Engineer: How does an antibody grip a surface where exposed hydrophobic side chains sit among charges of both signs? That is the problem at this site on the molybdopterin synthase sulfur carrier subunit from unclassified Theionarchaea.

The target is: MKVKFLGWIASLAGRREMDVAVETPVQLKEILPFSLRERNIIVIVNNKPGSEETVVKDNDHVTLMPVISGG

The starting antibody Fv is: VH: EVQLVQSGAEVKKPGESLKISCKGSGYTFNSYVIGWVRQMPGKGLEWMGMINLRINDIRYSPSFQGQVTISADKSITTAYLQWSSLKASDTAMYYCARGLNPGSPYVFGPWGQGTLVTVSS VL: DIVMTQTPLSSPVTLGQPASISCRSSQSLVSLSGDNALSWLQQRPGQPPRLLIYKASNRASGVPDRFSGSGAGTDFTLKISRVEAEDVGVYYCMQDLLVPYTFGGGTKVEIK

In silico complex, binder last:
């Protein structure tokens, strides 16, 4: 499974992407870096909206990005 | 059935290195966060840091950043807490604890029995 | 850091009588999911801490129903409806909302 971190999310995560072996389906919150906990983030799973509760599998593609604001 | 078994008590001198262990059993070791907590003699509890074993992500309390190293060996279901150079002020009881559920929130439920570390000349 | 303030420091109690322990946080412990990131731990003499209550009000497995937690936001309470001899020990509140996770200073429950 591949996770991409966009914008300032990458700075908080300390990386732009992460490869995670997911042997059985798990909720995304089980594999989020600690630095992103309690952050308001946008979750995209396989090009569809998701959340930290979204169940992910080993072949999934996850993108995490900041909530976009005017300022 | 869930157990966290810690390594035995240690008596050390200042300047020596030390690595203590926390072995998990009765559950899927990599699915849960392991945290480390210090209790100085006669004092309360202090959170030192934690490791997410699935992604090998480590977070320290600022008070312990650079003072200890948290690590794990997944093949033997064991987490570690390590000092490169012990000080007398490191004399304390050290506990490991596991997150109650996989993922966040990390509610520290099962606790190890503790490892007493005594550092004296 | 979130400061956790427990009162009282010591709670001598007659067997069979209630005990009440307060924990206040320096900021709200409500997570983005709406849960209170507040736990209560018991440490009996010579033993490791034991989880009693999580998310402010949920009893952990195997914890007797004489223990109850309540409160939200910044004010939390642990109650023991009828104190038994085995309840002697130190009780801690703990927040796991923001790193560093922090504990209250502890409340010693003892039989008088």
């Amino acid at each position: 499974m591949k996770v991409k971190f966009l914008g300032w999310i990458a700075s908080l995560a300390g990386r732009r992407e992460m490869d995670v072996a997911v042997e059985t389906p798990v909720q995304l919150k089980e594999i989020l870096p600690f630095s992103l906990r309690e952050r308001n983030i946008i979750v995209i799973v396989n090009n569809k909206p998701g959340s930290e509760e979204t169940v992910v599998k080993d072949n999934d593609h996850v993108t995490l990005m900041p909530v976009i604001s005017g300022g | 059935e869930v157990q966290l078994v810690q390594s035995g008590a240690e008596v050390k001198k200042p300047g020596e290195s030390l690595k203590i262990s926390c072995k998990g059993s009765g559950y899927t070791f990599n699915s849960y966060v392991i945290g480390w907590v210090r209790q100085m003699p006669g004092k309360g509890l202090e959170w030192m840091g934690m490791i997410n074993l699935r992604i090998n992500d480590i977070r320290y309390s600022p008070s312990f950043q650079g003072q200890v190293t948290i690590s794990a060996d997944k093949s033997i279901t064991t987490a570690y807490l390590q000092w490169s150079s012990l000080k007398a002020s490191d004399t304390a009881m050290y506990y490991c604890a596991r997150g109650l559920n996989p993922g966040s929130p990390y509610v520290f439920g099962p606790w190890g029995q503790g490892t007493l570390v005594t550092v004296s000349s | 850091d979130i400061v956790m303030t427990q009162t009282p420091l010591s709670s001598p109690v007659t067997l069979g009588q209630p005990a009440s322990i307060s924990c206040r946080s320096s900021q709200s412990l409500v997570s983005l999911s709406g849960d209170n990131a507040l736990s209560w731990l018991q440490q009996r003499p010579g033993q490791p801490p034991r989880l009693l209550i999580y998310k402010a009000s949920n009893r952990a497995s195997g914890v007797p129903d004489r223990f109850s937690g309540s409160g939200a936001g910044t004010d939390f309470t642990l109650k023991i409806s009828r104190v038994e001899a085995e309840d002697v020990g130190v009780y801690y509140c703990m927040q796991d909302l923001l790193v560093p996770y922090t504990f209250g200073g502890g409340t010693k429950v003892e039989i008088k």

Analyst: Every structure and binding outcome here comes from computation, with nothing measured. Numbering is sequential along each chain, and heavy or light marks an antibody residue.

Engineer: Rate heavy p.Arg54Ser, in CDR-H2, for its effect on binding.

Analyst: Very harmful, the prediction says. Heavy Arg54 lies against target Val20 and Ile31 and forms a salt bridge with target Glu30. Serine is probably too short to replace those contacts, and the variant has no reliable pose.

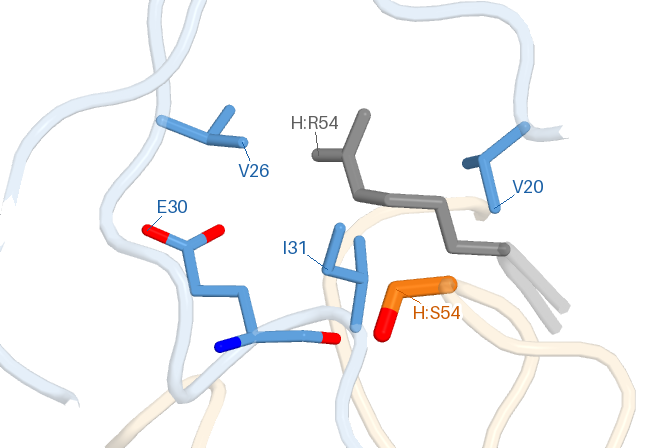
Heavy p.Arg54Ser overlaid on the earlier pose, with the old side chain gray, the new orange, and target Val20, Glu30 and Ile31 blue. Only one of the repeated predictions is pictured each time, with dashes for its possible hydrogen bonds; the text goes by what most predictions agree on, which may be fewer bonds.

Engineer: What would you anticipate from heavy p.Met50Asp?

Analyst: A steep predicted decline, with no dependable pose. Heavy Met50 in CDR-H2 rests against target Phe34, and burying a carboxylate beside that ring is probably costly.

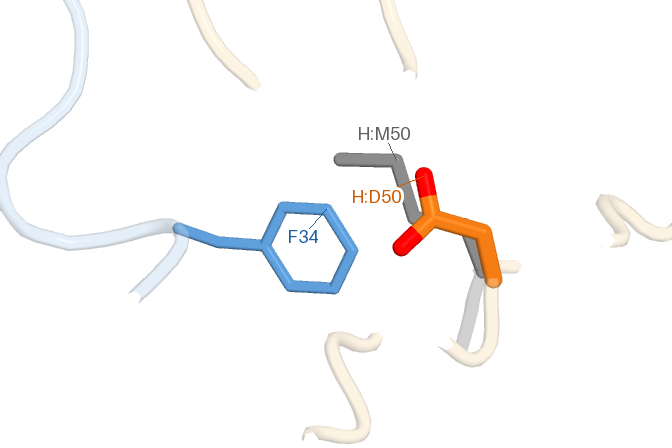
Heavy p.Met50Asp overlaid beside target Phe34.

Engineer: Which binds more tightly, heavy p.Ile55Met with light p.Ser31Lys, or the current lead?

Analyst: The lead, by a wide predicted margin. Heavy Ile55 nestles among target Met18, Val20, Ile31 and Pro33, while light Ser31 grazes target Glu38. Flexible methionine may fit that hydrophobic patch poorly, but the pose is uncertain and either mutation could be responsible.

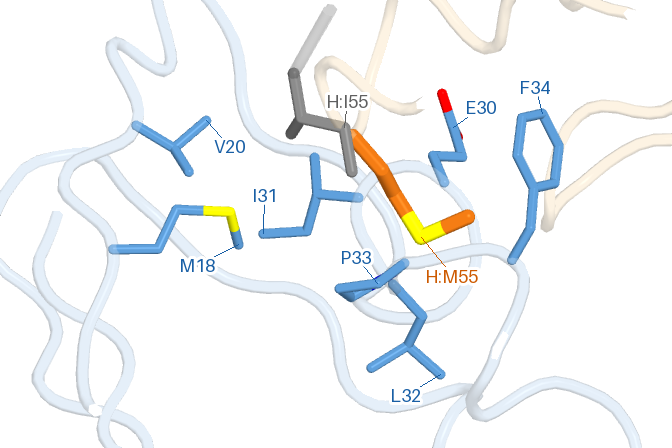
Heavy p.Ile55Met overlaid among target Met18, Val20, Ile31 and Pro33.

Engineer: How do you rate heavy p.Asp57Arg?

Analyst: Strongly harmful, as modelled. Heavy Asp57 in CDR-H2 touches target Pro33 and Phe34 and hydrogen-bonds to the latter's backbone. Arginine's side chain cannot accept such a bond, which may explain why no clear pose emerges.

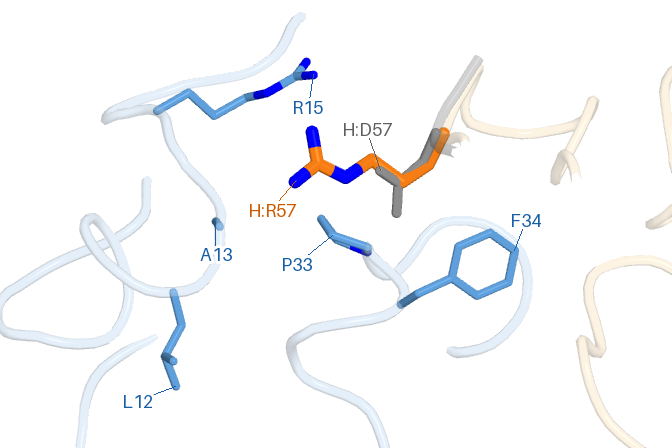
Heavy p.Asp57Arg overlaid near target Arg15, Pro33 and Phe34.

Engineer: What would you expect from heavy p.Asp57Phe?

Analyst: A large predicted decline, again without a trustworthy pose. A ring could offer hydrophobic contact with target Pro33 and Phe34, but apparently cannot replace the small polar group.

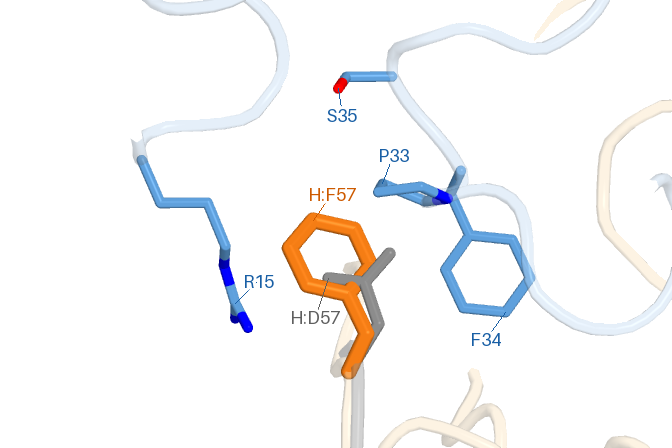
Heavy p.Asp57Phe overlaid near target Pro33, Phe34 and Ser35.

Engineer: Compare heavy p.Asp57Glu with the current lead.

Analyst: The lead is predicted to bind better, though the gap is smaller than with arginine or phenylalanine. Glutamate keeps the charge, but its extra carbon may misalign the bond to the target Phe34 backbone. Its pose remains unsettled.

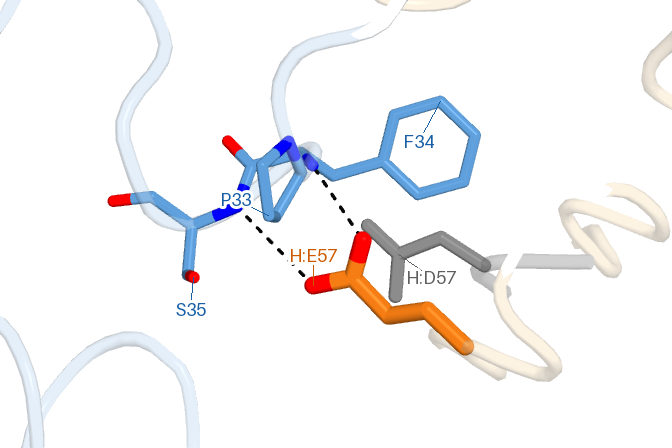
Heavy p.Asp57Glu with target Pro33, Phe34 and Ser35.

Engineer: Rate heavy p.Ile55Leu together with heavy p.Tyr106Lys.

Analyst: Very harmful in the prediction, with no convincing pose. Leucine changes the shape presented to the hydrophobic patch. Heavy Tyr106 in CDR-H3 leans on target Phe34 and Arg37, and lysine might repel that arginine. This trial cannot separate the effects.

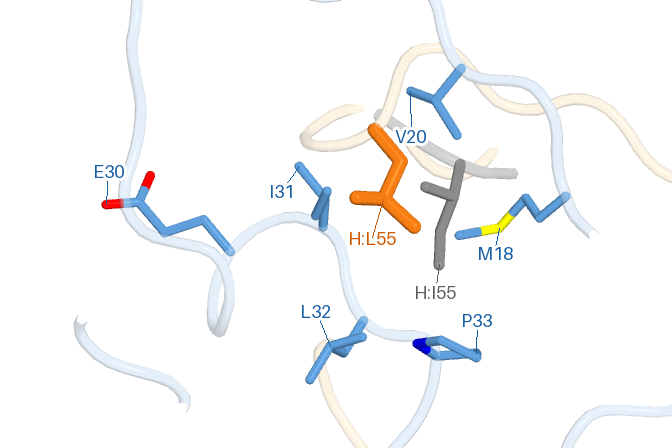
Heavy p.Ile55Leu with target Met18, Val20, Ile31 and Pro33.

Engineer: What happens with heavy p.Asp57Leu plus heavy p.Ile58Asn?

Analyst: Predicted binding falls sharply, and the placement is unreliable. Heavy Ile58 only brushes target Phe34. Losing the aspartate's hydrogen bond would fit the earlier trials, although the asparagine may contribute.

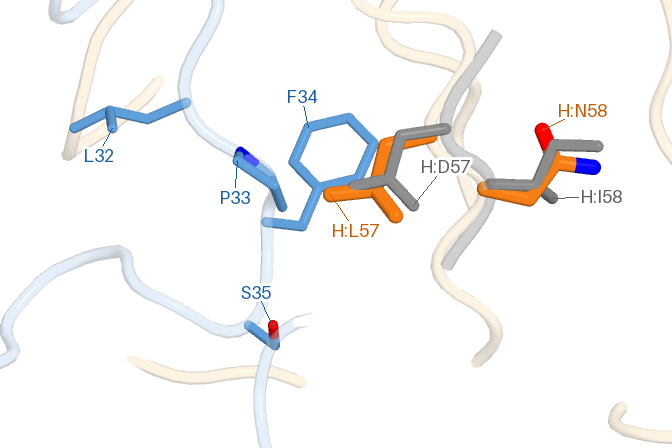
Heavy p.Asp57Leu and p.Ile58Asn overlaid near target Pro33 and Phe34.

Engineer: Which is tighter, heavy p.Ile51Phe with light p.Leu97Asn, or the current lead?

Analyst: The lead, by far, as computed. Heavy Ile51 scarcely meets target Phe34, while light Leu97 in CDR-L3 lies against target Glu38. Added bulk could distort CDR-H2, or asparagine could weaken the light-chain contact, but there is no firm pose to judge from.

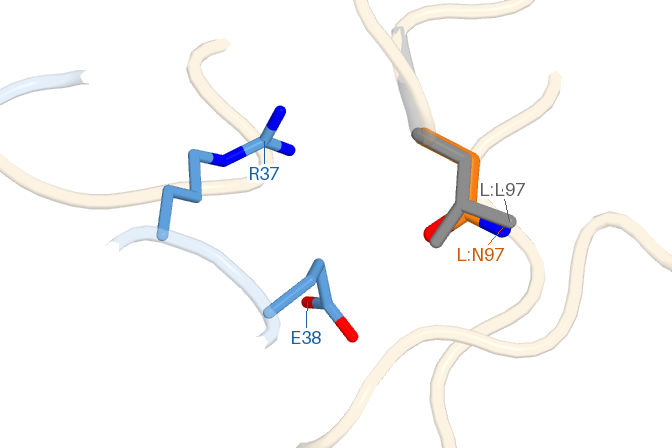
Light p.Leu97Asn overlaid near target Arg37 and Glu38.

Engineer: How does heavy p.Arg54Ile rate?

Analyst: Strongly harmful to predicted binding, leaving the pose unresolved. Isoleucine could touch target Ile31 but cannot pair with target Glu30. In this background, arginine's reach or polar tip seems to matter.

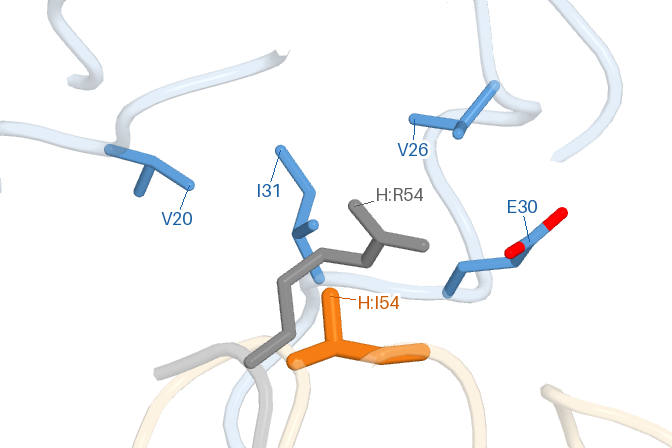
Heavy p.Arg54Ile overlaid near target Val20, Glu30 and Ile31.

Engineer: What do you anticipate from light p.Leu32Ile?

Analyst: A large computed decline, with no secure pose. Light Leu32 in CDR-L1 contacts target Glu38 and Arg39, and its backbone hydrogen-bonds to that glutamate. Branching closer to the backbone may disturb this arrangement.

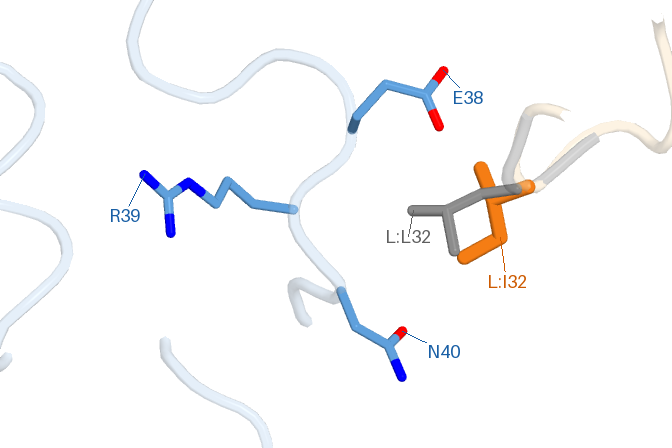
Light p.Leu32Ile overlaid near target Glu38, Arg39 and Asn40.

Engineer: Compare heavy p.Phe29Lys with the current lead.

Analyst: The variant is predicted to bind more tightly and becomes the current lead. Neither residue at this CDR-H1 position holds a steady target contact. Elsewhere, heavy Arg54 trades its salt bridge with target Glu30 for a hydrogen bond to the target Ala21 backbone. The effect may be indirect; the contacts alone don't explain it.

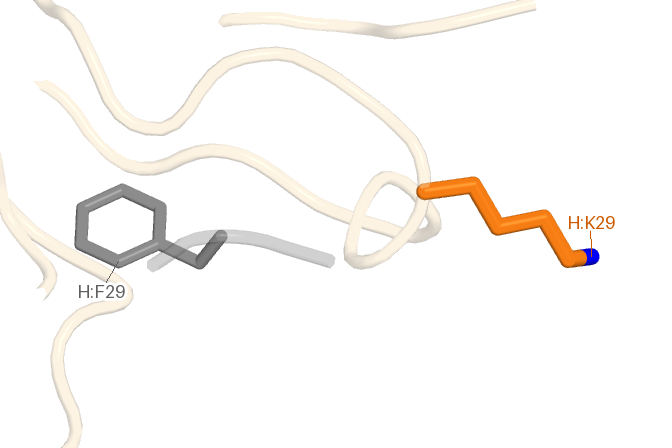
Heavy p.Phe29Lys, with no target residue close enough to draw.

Engineer: Rate heavy p.Ile58Thr combined with heavy p.Tyr106Glu.

Analyst: Beneficial, the prediction says, and both carry forward. Heavy Glu106 replaces tyrosine's contacts at target Phe34 and Arg37 with a salt bridge to that arginine, which heavy Ser104 now also touches. Heavy Thr58 grazes target Phe34 as isoleucine does. Charge pairing is a plausible reason, though neither mutation is tested alone.

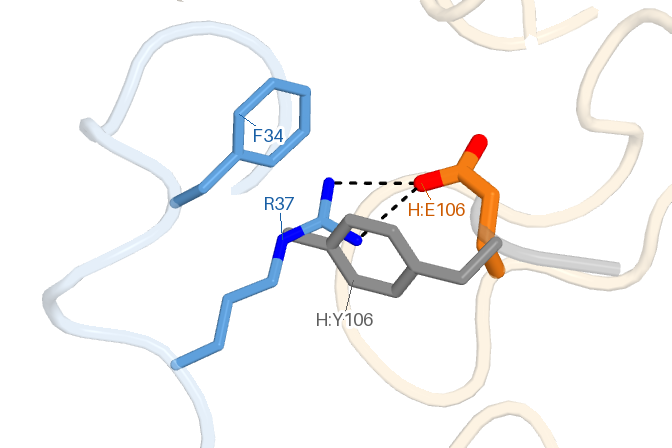
Heavy p.Tyr106Glu with target Phe34 and Arg37.

Engineer: What would heavy p.Tyr32Phe with heavy p.Ile51Leu do?

Analyst: Predicted binding declines. Heavy Phe32 keeps tyrosine's contact with target Glu30 and adds a backbone hydrogen bond to it, while heavy Leu51 still only skims target Phe34. Heavy Pro105 replaces heavy Pro102 against target Lys29, and heavy Gly103 and Ser104 release target Arg37. Those CDR-H3 losses may outweigh the gains.

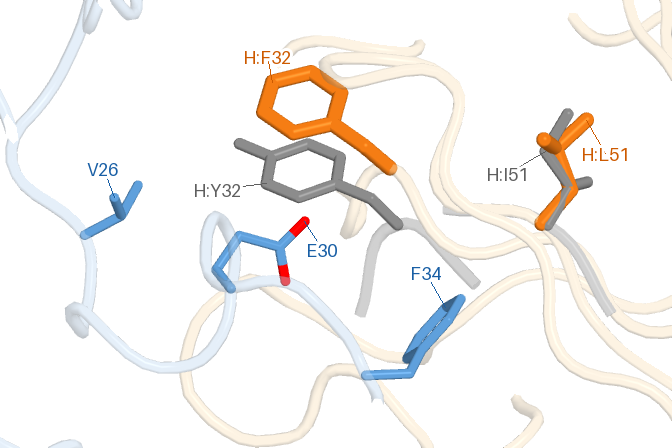
Heavy p.Tyr32Phe and p.Ile51Leu with target Val26, Glu30 and Phe34.

Engineer: Which binds better, heavy p.Tyr32Asp with heavy p.Pro102Asp, or the current lead?

Analyst: The lead, as modelled. There, heavy Tyr32 and Pro102 both touch target Glu30, and the proline also meets target Lys29, bonding to it through its backbone. Neither aspartate keeps a steady contact, perhaps because target Glu30 repels them. Heavy Arg54 reaches target Val20, but heavy Ile55 loses target Ile31, and heavy Gly103 and Ser104 lose target Arg37.

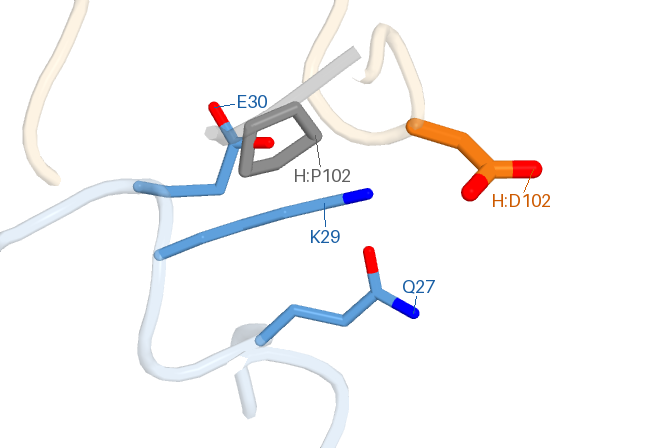
Heavy p.Pro102Asp with target Gln27, Lys29 and Glu30.

Engineer: Rate heavy p.Met50Val plus heavy p.Pro102Ser.

Analyst: About neutral in the prediction, so the lead stays. Heavy Val50 still meets target Phe34, suggesting that a smaller hydrophobic residue can serve. Heavy Ser102 stays against target Lys29 and Glu30 without the backbone hydrogen bond, and heavy Ser104 slips off target Arg37.

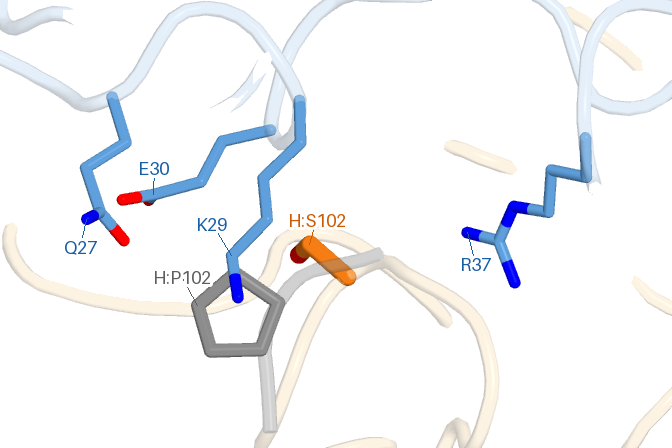
Heavy p.Pro102Ser with target Lys29, Glu30 and Arg37.

Engineer: What do you expect from heavy p.Pro105Val?

Analyst: A predicted decline. Neither residue steadily touches the target, but removing proline's constraint may reshape CDR-H3. Heavy Pro102 stops resting on target Lys29 and Glu30, and heavy Gly103 loses its bond to target Arg37. New hydrogen bonds, from heavy Tyr32 to target Glu30 and from heavy Asn101 and Gly103 to target Lys29, apparently don't compensate.

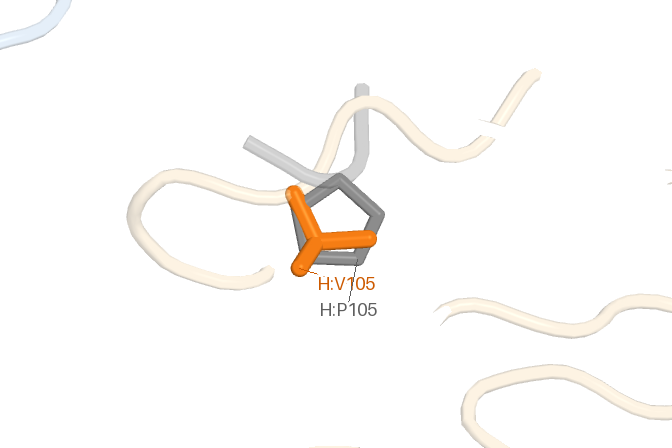
Heavy p.Pro105Val, with no target residue near enough to draw.

Engineer: Compare heavy p.Arg54Ile plus light p.Leu98His with the current lead.

Analyst: The variant is predicted to bind more tightly, and both mutations are kept. Heavy Ile54 retains contact with target Ile31 but gives up the bond to target Ala21. Light His98 only grazes target Glu38, where leucine sits closer, and heavy Tyr32 gains contact with target Val26.

The same isoleucine fares very badly in the starting design. It may be tolerated now because the arginine's salt bridge is already gone, or the histidine may compensate. The contacts don't settle which.

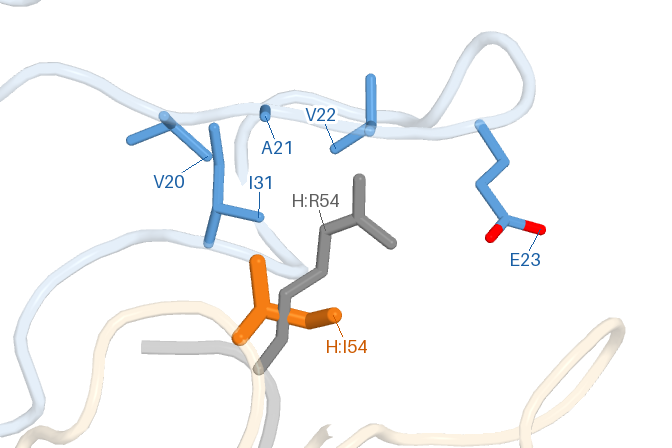
Heavy p.Arg54Ile with target Val20, Ala21 and Ile31.

Engineer: Which design is best overall?

Analyst: The one carrying heavy p.Phe29Lys, p.Arg54Ile, p.Ile58Thr and p.Tyr106Glu, with light p.Leu98His. Its predicted binding is far better than the start's, and its interface is modelled with confidence.

Its sequence is: VH: EVQLVQSGAEVKKPGESLKISCKGSGYTKNSYVIGWVRQMPGKGLEWMGMINLIINDTRYSPSFQGQVTISADKSITTAYLQWSSLKASDTAMYYCARGLNPGSPEVFGPWGQGTLVTVSS VL: DIVMTQTPLSSPVTLGQPASISCRSSQSLVSLSGDNALSWLQQRPGQPPRLLIYKASNRASGVPDRFSGSGAGTDFTLKISRVEAEDVGVYYCMQDLHVPYTFGGGTKVEIK

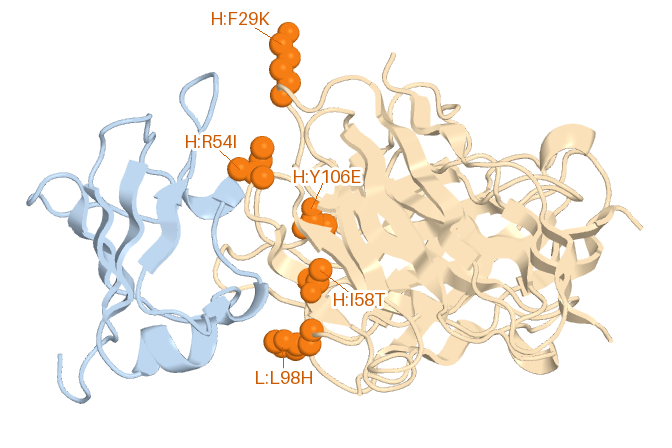
The final complex, with the target pale blue, the binder pale orange and the changed side chains as orange spheres.

Engineer: So what does this target want from a binder?

Analyst: The predictions favor a hydrophobic center with precisely placed polar partners. Heavy Val33, Met50, Asn52 and Arg59 surround target Phe34, and heavy Ile55 covers target Met18, Val20, Ile31 and Pro33. The short polar side chains of heavy Asn52 and Asp57 bond to the target backbone.

Along the charged edge, they favor an acid at heavy 106 facing target Arg37, a CDR-H3 shape that keeps heavy Gly103 bonded to that arginine, and light Leu32 and Leu97 against target Glu38. Lysine at heavy 29 helps without steady contact, while the preference at heavy 54 depends on the surrounding sequence.

They argue against replacing heavy Asp57, even with glutamate, and against aspartate at heavy 50, valine at heavy 105 or isoleucine at light 32. Lysine at heavy 106, acids near target Glu30 and changes to heavy Ile55 also look unfavorable, though that evidence comes only from paired mutations.